Biochemist: The target is a peptidoglycan lytic exotransglycosylase from Pseudomonadota, or possibly one domain of it: MRTKIGCLMAITLLAGCAKDPQTTNSTTGVGGTSSGGWLQPPSQQQTASNHTGTPVAYSDYIRQAASNYGVDENLIKAIIQVESGFNPLAVSKSNAVGLMQLKASTAGRDAYRMKGRRGQPSSRELKDPAVNIDLGAAYINILQAQLAGINDPKTRQYATIVSYANGAGAMLRTFSSDRRVAVNRINQLTPDEFYQHIQKKHPAPQAPRYLWKVTTAYQAME

The starting design is a minibinder of 92 residues: MHLTKAEQKRLKKRLMDKLIEYGDAYYDVRDESGATPAQRAEGERIFDQGMKIKVRLISLDAGKEPDLIERFKRKLDRLIRQLRALYARIRA

In silico complex, binder last:
Amino acid sequence: MRTKIGCLMAITLLAGCAKDPQTTNSTTGVGGTSSGGWLQPPSQQQTASNHTGTPVAYSDYIRQAASNYGVDENLIKAIIQVESGFNPLAVSKSNAVGLMQLKASTAGRDAYRMKGRRGQPSSRELKDPAVNIDLGAAYINILQAQLAGINDPKTRQYATIVSYANGAGAMLRTFSSDRRVAVNRINQLTPDEFYQHIQKKHPAPQAPRYLWKVTTAYQAME
Amino acid sequence: MHLTKAEQKRLKKRLMDKLIEYGDAYYDVRDESGATPAQRAEGERIFDQGMKIKVRLISLDAGKEPDLIERFKRKLDRLIRQLRALYARIRA
Repeated sequence: MRTKIGCLMAITLLAGCAKDPQTTNSTTGVGGTSSGGWLQPPSQQQTASNHTGTPVAYSDYIRQAASNYGVDENLIKAIIQVESGFNPLAVSKSNAVGLMQLKASTAGRDAYRMKGRRGQPSSRELKDPAVNIDLGAAYINILQAQLAGINDPKTRQYATIVSYANGAGAMLRTFSSDRRVAVNRINQLTPDEFYQHIQKKHPAPQAPRYLWKVTTAYQAME
Repeated sequence: MHLTKAEQKRLKKRLMDKLIEYGDAYYDVRDESGATPAQRAEGERIFDQGMKIKVRLISLDAGKEPDLIERFKRKLDRLIRQLRALYARIRA
């Protein structure tokens, strides 16, 4: 049986703790494990966040960003868990920075533009938890707008997760080079069938694993 | 058994951590280009077992089922060992 439930695969919270040292560009955040020592998640527990596994200070930032951009709070938490393990100082080899592993020149610049700002965030800004979470949630909102034609909310969430790692264009191209055709094909699938499509015709080798990691983290937070 | 909400979250987080470790072990096998068709089939059979646990995470009530969480973690440990052994055989 291939899993008929086909749904919900992927988390990695730290299953390898140290991750993929030679990861390509769209790092999962765990790639910030260059063993500098500071990338270890335990320091986050010092903020006395026993109720959620999320430090108290980050909980407020996450809630505010979720409200500001209309993004599911648990999705933000799941992405942070997978991308950085709640380490605000994480930096990947491809210069993804902070809690949500934003790249300044791509997602960061897109988020700045959405907010009416010029340029892109600095690395220092991206290491600030409030700034990183705000810009990351803004980026999720941008992706959700690009994917608004997907009717099923669970499918749209899966598509958003894959697009966070690889871009919406790359994800849509696994279905068709024509974006309208791609969205139509997606809408003919159940969420489980969409999930299985990503496993077989992924936009990048890391996408199936990323989807597993984030959906598992998301489920644990509900 | 009456766990606090914090204790329940810790138990679910431990299962999440194990499922993530399991997923990485599976994808290490899956991404290995040298696997024979039989080795790929072996990897998929192991994956199916862990997938059932992941699906159950959605409905799991840690306050009512803490023993089940421990059984799932032990099963995932066994499956991870099988995946790592399979990975080593593929690369040998």

Where do they meet?

Structural biologist: Mainly along a helical stretch of the target from Pro208 to Ala220, with Gln199 nearby. It offers the positive charges of Arg209 and Lys213, the broad ring of Trp212, and polar Thr215, Thr216 and Gln219. The binder faces it with its first two helices. Every structure and outcome here is computed rather than measured, with effects judged by how a prediction model scores the interface.

Biochemist: What happens with glycine in place of Met16, in the binder's first helix?

Structural biologist: It is predicted to improve binding, and becomes the running best. Methionine lies against the target's Gln81, Thr216, Ala217 and Ala220, whereas glycine only grazes Thr216 and Ala220. The binder shifts, its Asp24 settling against the target's Lys213 and its Lys9 leaving the target's Thr52. Removing bulk may let the helix seat more comfortably.

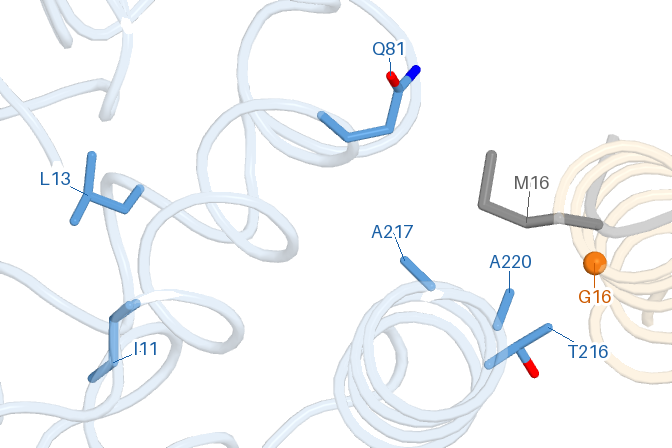
Glycine (orange) in place of Met16 (gray), with target residues in blue, including Gln81, Thr216, Ala217 and Ala220. The close-ups each come from a single predicted structure, whose polar contacts are dashed; the discussion ignores those that don't recur across predictions.

Biochemist: Keeping that glycine, what about glutamate in place of Lys12 and glutamine in place of Arg30, on the same helix?

Structural biologist: That variant scores far below the running best. Lys12 rests on the target's Ala220 and hydrogen-bonds to the backbone of its Glu222; glutamate hardly reaches either. Position 30 also loses its bond to the target's Gln199 backbone. An acid near Glu222 is plausibly unwelcome, but this pair cannot separate the two effects.

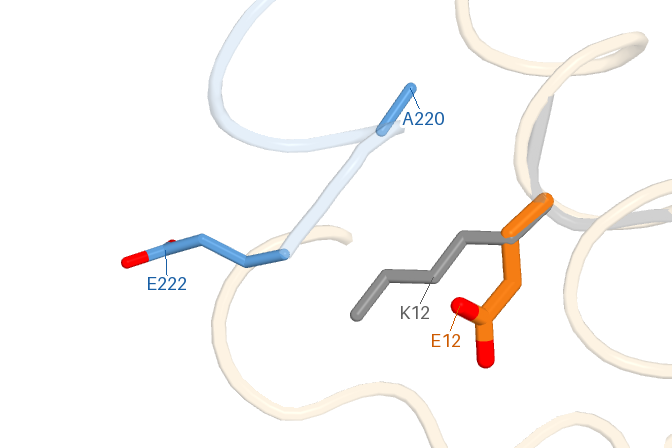
Glutamate in place of Lys12 near the target's Ala220 and Glu222, with the old binder laid onto the new pose.

Biochemist: And alanine in place of Asp31 in the first helix, with valine in place of Phe47 in the second?

Structural biologist: Predicted binding is about unchanged, and neither mutation is kept. Asp31 gives up a salt bridge with the target's Arg209, and Phe47 its contact with the target's Trp212. Both target residues have other partners on the binder, which may make these contacts dispensable.

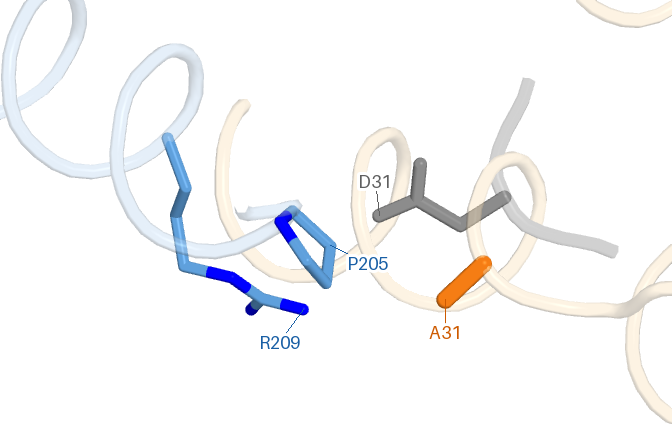
Alanine in place of Asp31, with the target's Pro205 and Arg209.

Biochemist: What does asparagine in place of Lys54 do, in the second helix?

Structural biologist: It is predicted to impair binding severely. Lysine lies along the target's Trp212 and hydrogen-bonds to its Thr215, Thr216 and Gln219. In a shifted pose, asparagine keeps only the tryptophan contact. It probably lacks the length to cover the ring and reach all those polar groups.

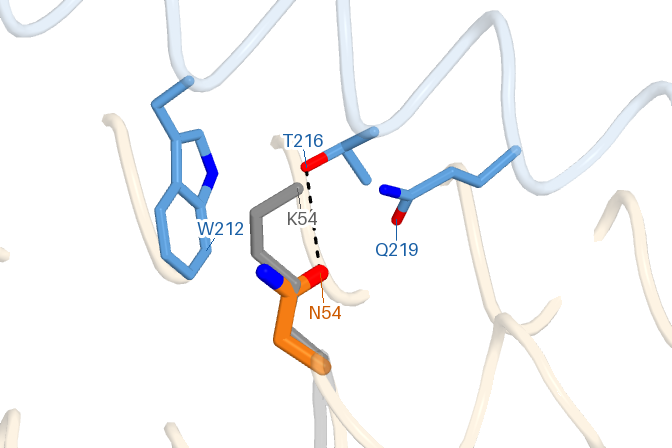
Asparagine in place of Lys54 by the target's Trp212, Thr216 and Gln219, with the old binder laid onto the new pose.

Biochemist: How about glycine in place of Tyr27 in the first helix, plus phenylalanine in place of Leu57 in the second?

Structural biologist: Together they score far below the running best. Tyrosine nestles against the target's Pro208, Arg209 and Trp212 and hydrogen-bonds to its Gln199; glycine retains just a backbone bond to Arg209. The binder moves, and its Asp24 loses the salt bridge to that arginine. Phenylalanine keeps leucine's contacts with the target's Gln219 and Ala220, so the missing tyrosine is the likelier cause, though it is not isolated.

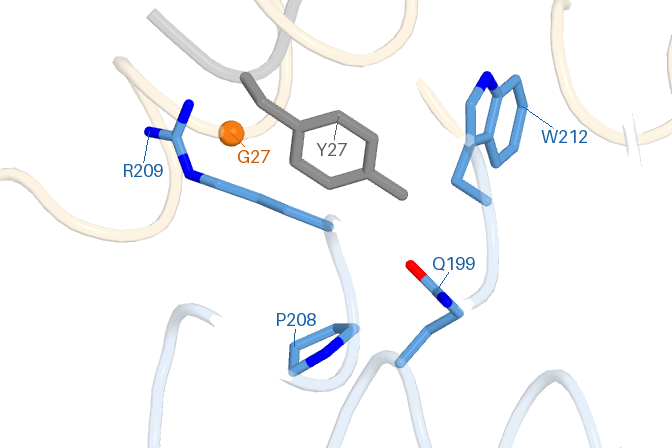
Glycine in place of Tyr27, with the target's Gln199, Pro208, Arg209 and Trp212.

Biochemist: And tryptophan in place of Lys12?

Structural biologist: Predicted binding is greatly impaired. The ring only skims the target's Gln219 and Ala220, and the bond to its Glu222 backbone disappears. As the pose changes, the binder's Lys54 also loses its bond to Gln219. This spot seems to suit a slender, flexible hydrogen-bond donor.

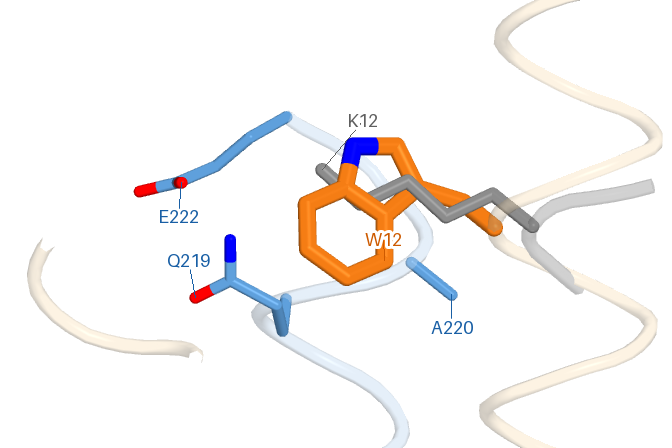
Tryptophan in place of Lys12, with the target's Gln219, Ala220 and Glu222.

Biochemist: Suppose asparagine in place of Lys54 comes with glutamate in place of Asp77, in the third helix?

Structural biologist: This scores far below the running best. The binder cannot be placed reliably, so its new contacts are unknown. Asp77 has no lasting contact with the target beforehand, and the mutation at 54 is costly alone, so losing lysine could be explanation enough.

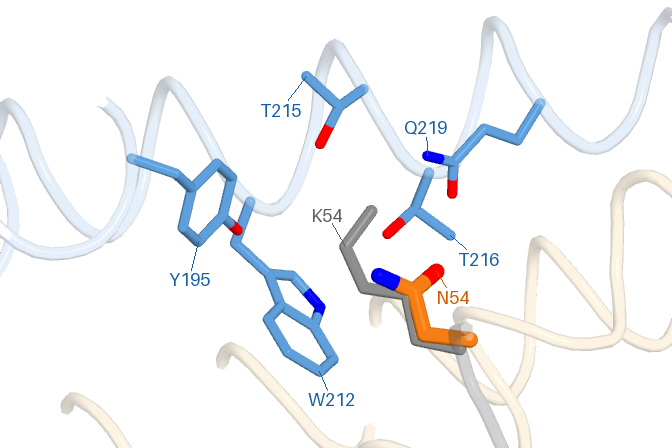
Asparagine in place of Lys54, with the variant laid onto the earlier pose beside the target's Trp212, Thr215, Thr216 and Gln219.

Biochemist: What about methionine in place of Lys13 and leucine in place of Tyr22, both in the first helix?

Structural biologist: The pair is predicted to impair binding. Methionine gains contacts with the target's Thr52, Gly53 and Met221, where lysine only brushes the surface. But leucine loses tyrosine's contact with the target's Trp212, and the binder's Lys54 lets go of the target's Gln219. Those losses may outweigh the gain.

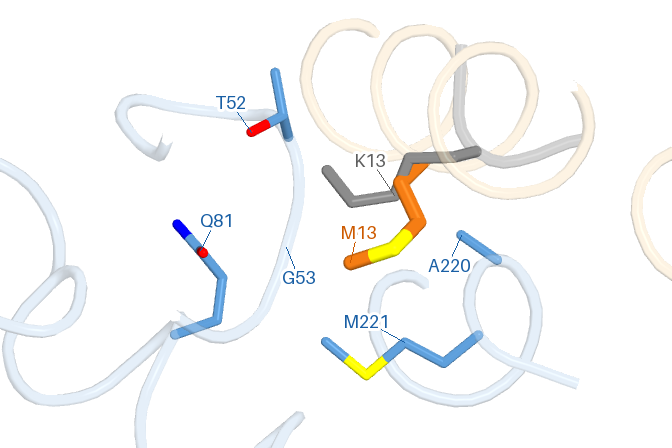
Methionine in place of Lys13, with the target's Thr52, Gly53, Gln81, Ala220 and Met221.

Biochemist: And glutamine in place of Asp24, also in the first helix?

Structural biologist: It scores below the running best. Aspartate forms salt bridges with the target's Arg209 and Lys213. Neutral glutamine touches and hydrogen-bonds to Lys213, but Arg209 is lost and the pose shifts. Either the missing charge or the altered fit could be responsible.

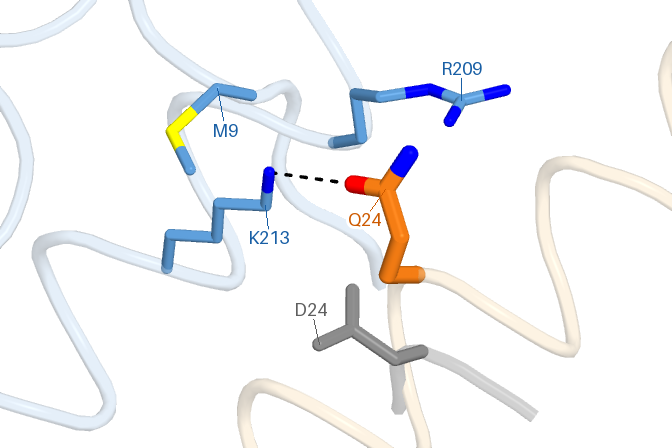
Glutamine in place of Asp24, with the target's Arg209 and Lys213.

Biochemist: What follows from phenylalanine in place of Tyr22, with arginine in place of Ile58 in the second helix?

Structural biologist: This variant scores above the running best, and both mutations carry forward. Phenylalanine still meets the target's Trp212, so that contact needs no hydroxyl. Isoleucine rests against the target's Gln219, while arginine only grazes it and the target's Asp192. In the shifted pose, the binder's Met51 and Lys54 lean on the target's Tyr195 and Thr216, respectively, though the hydrogen bond to Thr216 goes. Neither mutation can take sole credit.

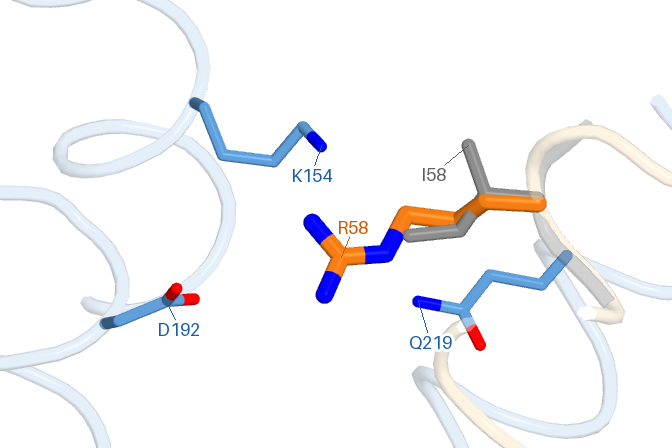
Arginine in place of Ile58 near the target's Lys154, Asp192 and Gln219, with the old binder laid onto the new pose.

Biochemist: How does asparagine in place of Lys54 fare on this background?

Structural biologist: Again it is predicted to impair binding severely. This time asparagine touches the target's Trp212 and bonds to its Thr216 and Gln219, but misses Thr215 and no longer lies against either threonine. Hydrogen bonds alone apparently cannot replace lysine's reach, charge or long hydrocarbon stem.

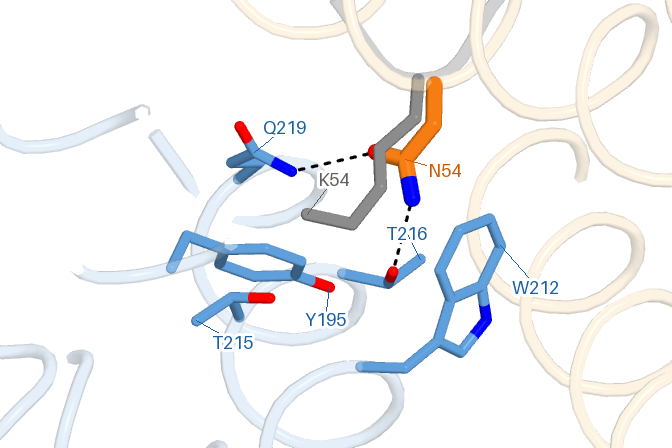
Asparagine in place of Lys54, with the target's Tyr195, Trp212, Thr215, Thr216 and Gln219.

Biochemist: What about lysine in place of Met51 and proline in place of Arg58, both in the second helix?

Structural biologist: They are predicted to improve binding, giving a new running best. Lysine keeps methionine's contact with the target's Trp212 but not its Tyr195. Proline sits against the target's Gln219, which arginine scarcely meets, and the pose shifts. Lysine can pair well with an aromatic ring, and proline, usually awkward in a helix, might adjust the local shape, but their contributions remain unresolved.

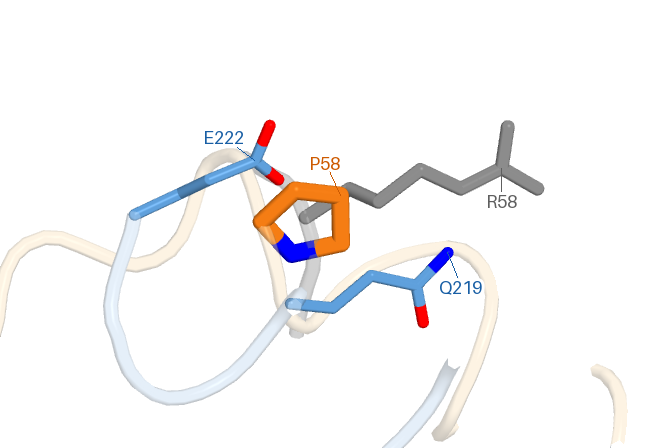
Proline in place of Arg58 by the target's Gln219 and Glu222, with the old binder laid onto the new pose.

Biochemist: From there, glutamine in place of Asp28 in the first helix, and isoleucine in place of Leu57?

Structural biologist: That combination scores below the running best. Glutamine forfeits a salt bridge with the target's Arg209. Leucine spans the target's Thr216, Gln219 and Ala220, whereas isoleucine, branching nearer the backbone, reaches only Gln219. The binder shifts, loosening contacts at its Lys12, Ile20 and Asp24. Either mutation could account for the drop.

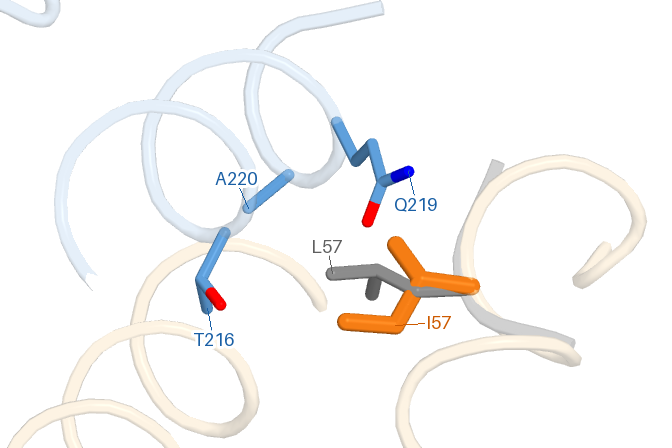
Isoleucine in place of Leu57, with the target's Thr216, Gln219 and Ala220.

Biochemist: And leucine in place of Arg30?

Structural biologist: It scores about level with the running best, which stays. Arginine bonds to the target's Gln199 backbone and touches its Pro208; leucine does neither. That tolerance suggests that, in the earlier pairing of Glu12 with Gln30 on the binder, position 12 bears most of the cost.

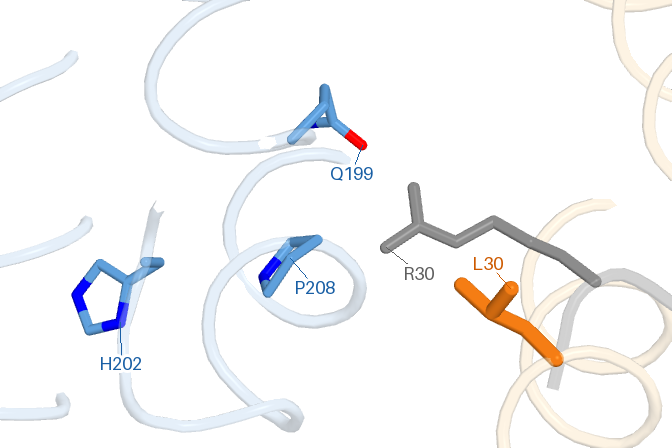
Leucine in place of Arg30, with the target's Gln199, His202 and Pro208.

Biochemist: What does leucine in place of Phe47 do?

Structural biologist: Predicted binding hardly changes, and phenylalanine stays. Leucine also contacts the target's Trp212, in a shifted pose. Together with the valine variant, this implies that position 47 need not be aromatic.

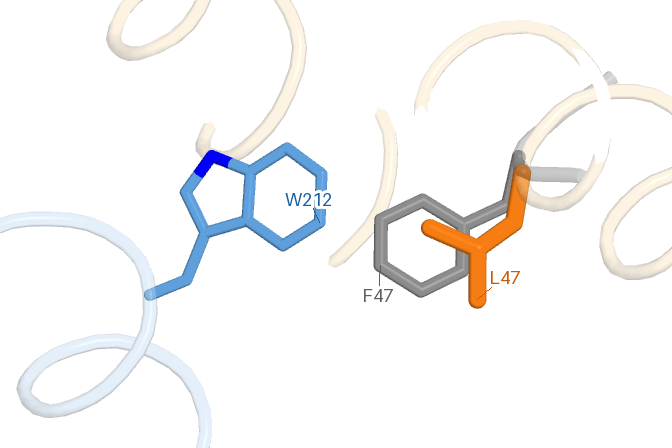
Leucine in place of Phe47, beside the target's Trp212.

Biochemist: How about leucine in place of Asp24, with asparagine in place of Arg91 in the third helix?

Structural biologist: The variant roughly ties with the running best and is not kept. Leucine loses the salt bridges but lies against the target's Arg209 and Lys213, presumably along their hydrocarbon stems. Position 91 has no stable target contact either way. So charge at 24 seems replaceable: nonpolar contact may compensate in a way glutamine does not, although the backgrounds differ.

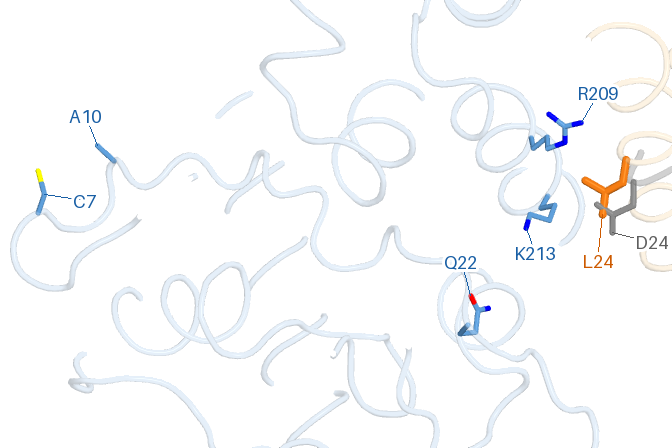
Leucine in place of Asp24, with target residues including Arg209 and Lys213.

Biochemist: And glutamate in place of Arg10, in the first helix?

Structural biologist: No real change in binding is predicted, so arginine remains. It has no consistent target partner, and glutamate merely brushes the target's His51. The position is probably too peripheral for a charge reversal to matter.

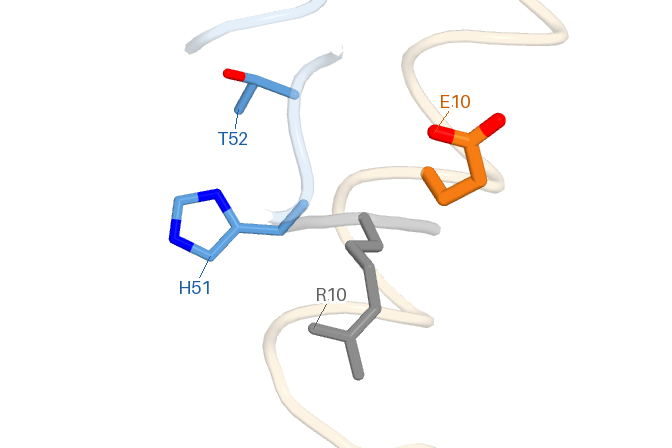
Glutamate in place of Arg10, with the target's His51 and Thr52.

Biochemist: What about phenylalanine in place of Lys12 and isoleucine in place of Gly23, on that same helix?

Structural biologist: These score far below the running best. Phenylalanine keeps contact with the target's Ala220, but its ring cannot hydrogen-bond to the Glu222 backbone. Isoleucine presses against the target's Trp212 and Lys213, where glycine only skims the tryptophan. The binder shifts, and its Arg30 disengages. The lost bond fits the other Lys12 variants, though crowding at 23 may contribute.

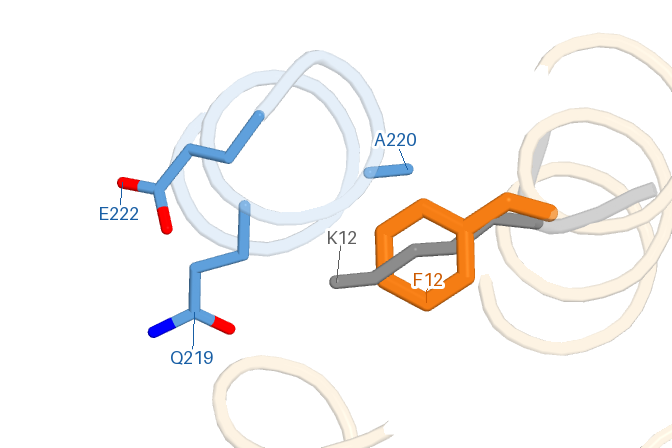
Phenylalanine in place of Lys12 near the target's Gln219, Ala220 and Glu222, with the old binder laid onto the new pose.

Biochemist: Which design comes out best overall?

Structural biologist: The one with glycine in place of Met16, phenylalanine in place of Tyr22, lysine in place of Met51 and proline in place of Ile58. It scores far above the start, and its interface is predicted with confidence: MHLTKAEQKRLKKRLGDKLIEFGDAYYDVRDESGATPAQRAEGERIFDQGKKIKVRLPSLDAGKEPDLIERFKRKLDRLIRQLRALYARIRA

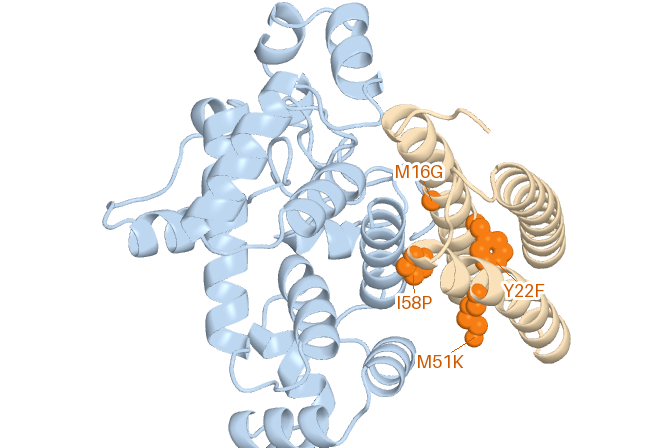
The whole final complex, with the target pale blue, the binder pale orange and side chains that differ from the start as orange spheres.

Biochemist: So what does this target want from a binder?

Structural biologist: The predictions most clearly favor two binder lysines. Lys54 stretches across the target's Trp212 to its Thr215, Thr216 and Gln219, and Lys12 reaches the target's Glu222 backbone. Every variant replacing either scores far lower. Glycine is also favored over methionine at binder position 16, despite touching less.

With less certainty, because the mutations come in pairs, the predictions favor aromatic rings at binder positions 22 and 27 around the target's Trp212, an aspartate at 28 facing the target's Arg209, leucine at 57, and Lys51 together with Pro58. Position 24 does best engaging both the target's Arg209 and Lys213, whether through aspartate's charge or leucine's nonpolar surface. Binder positions 10, 30, 31 and 47 tolerate the substitutions tried.

The predictions argue against asparagine at 54, an acid or a ring at 12, glutamine at 24, and possibly bulk at 23. They favor preserving the long lysine contacts and the aromatic cluster over simply adding more contact.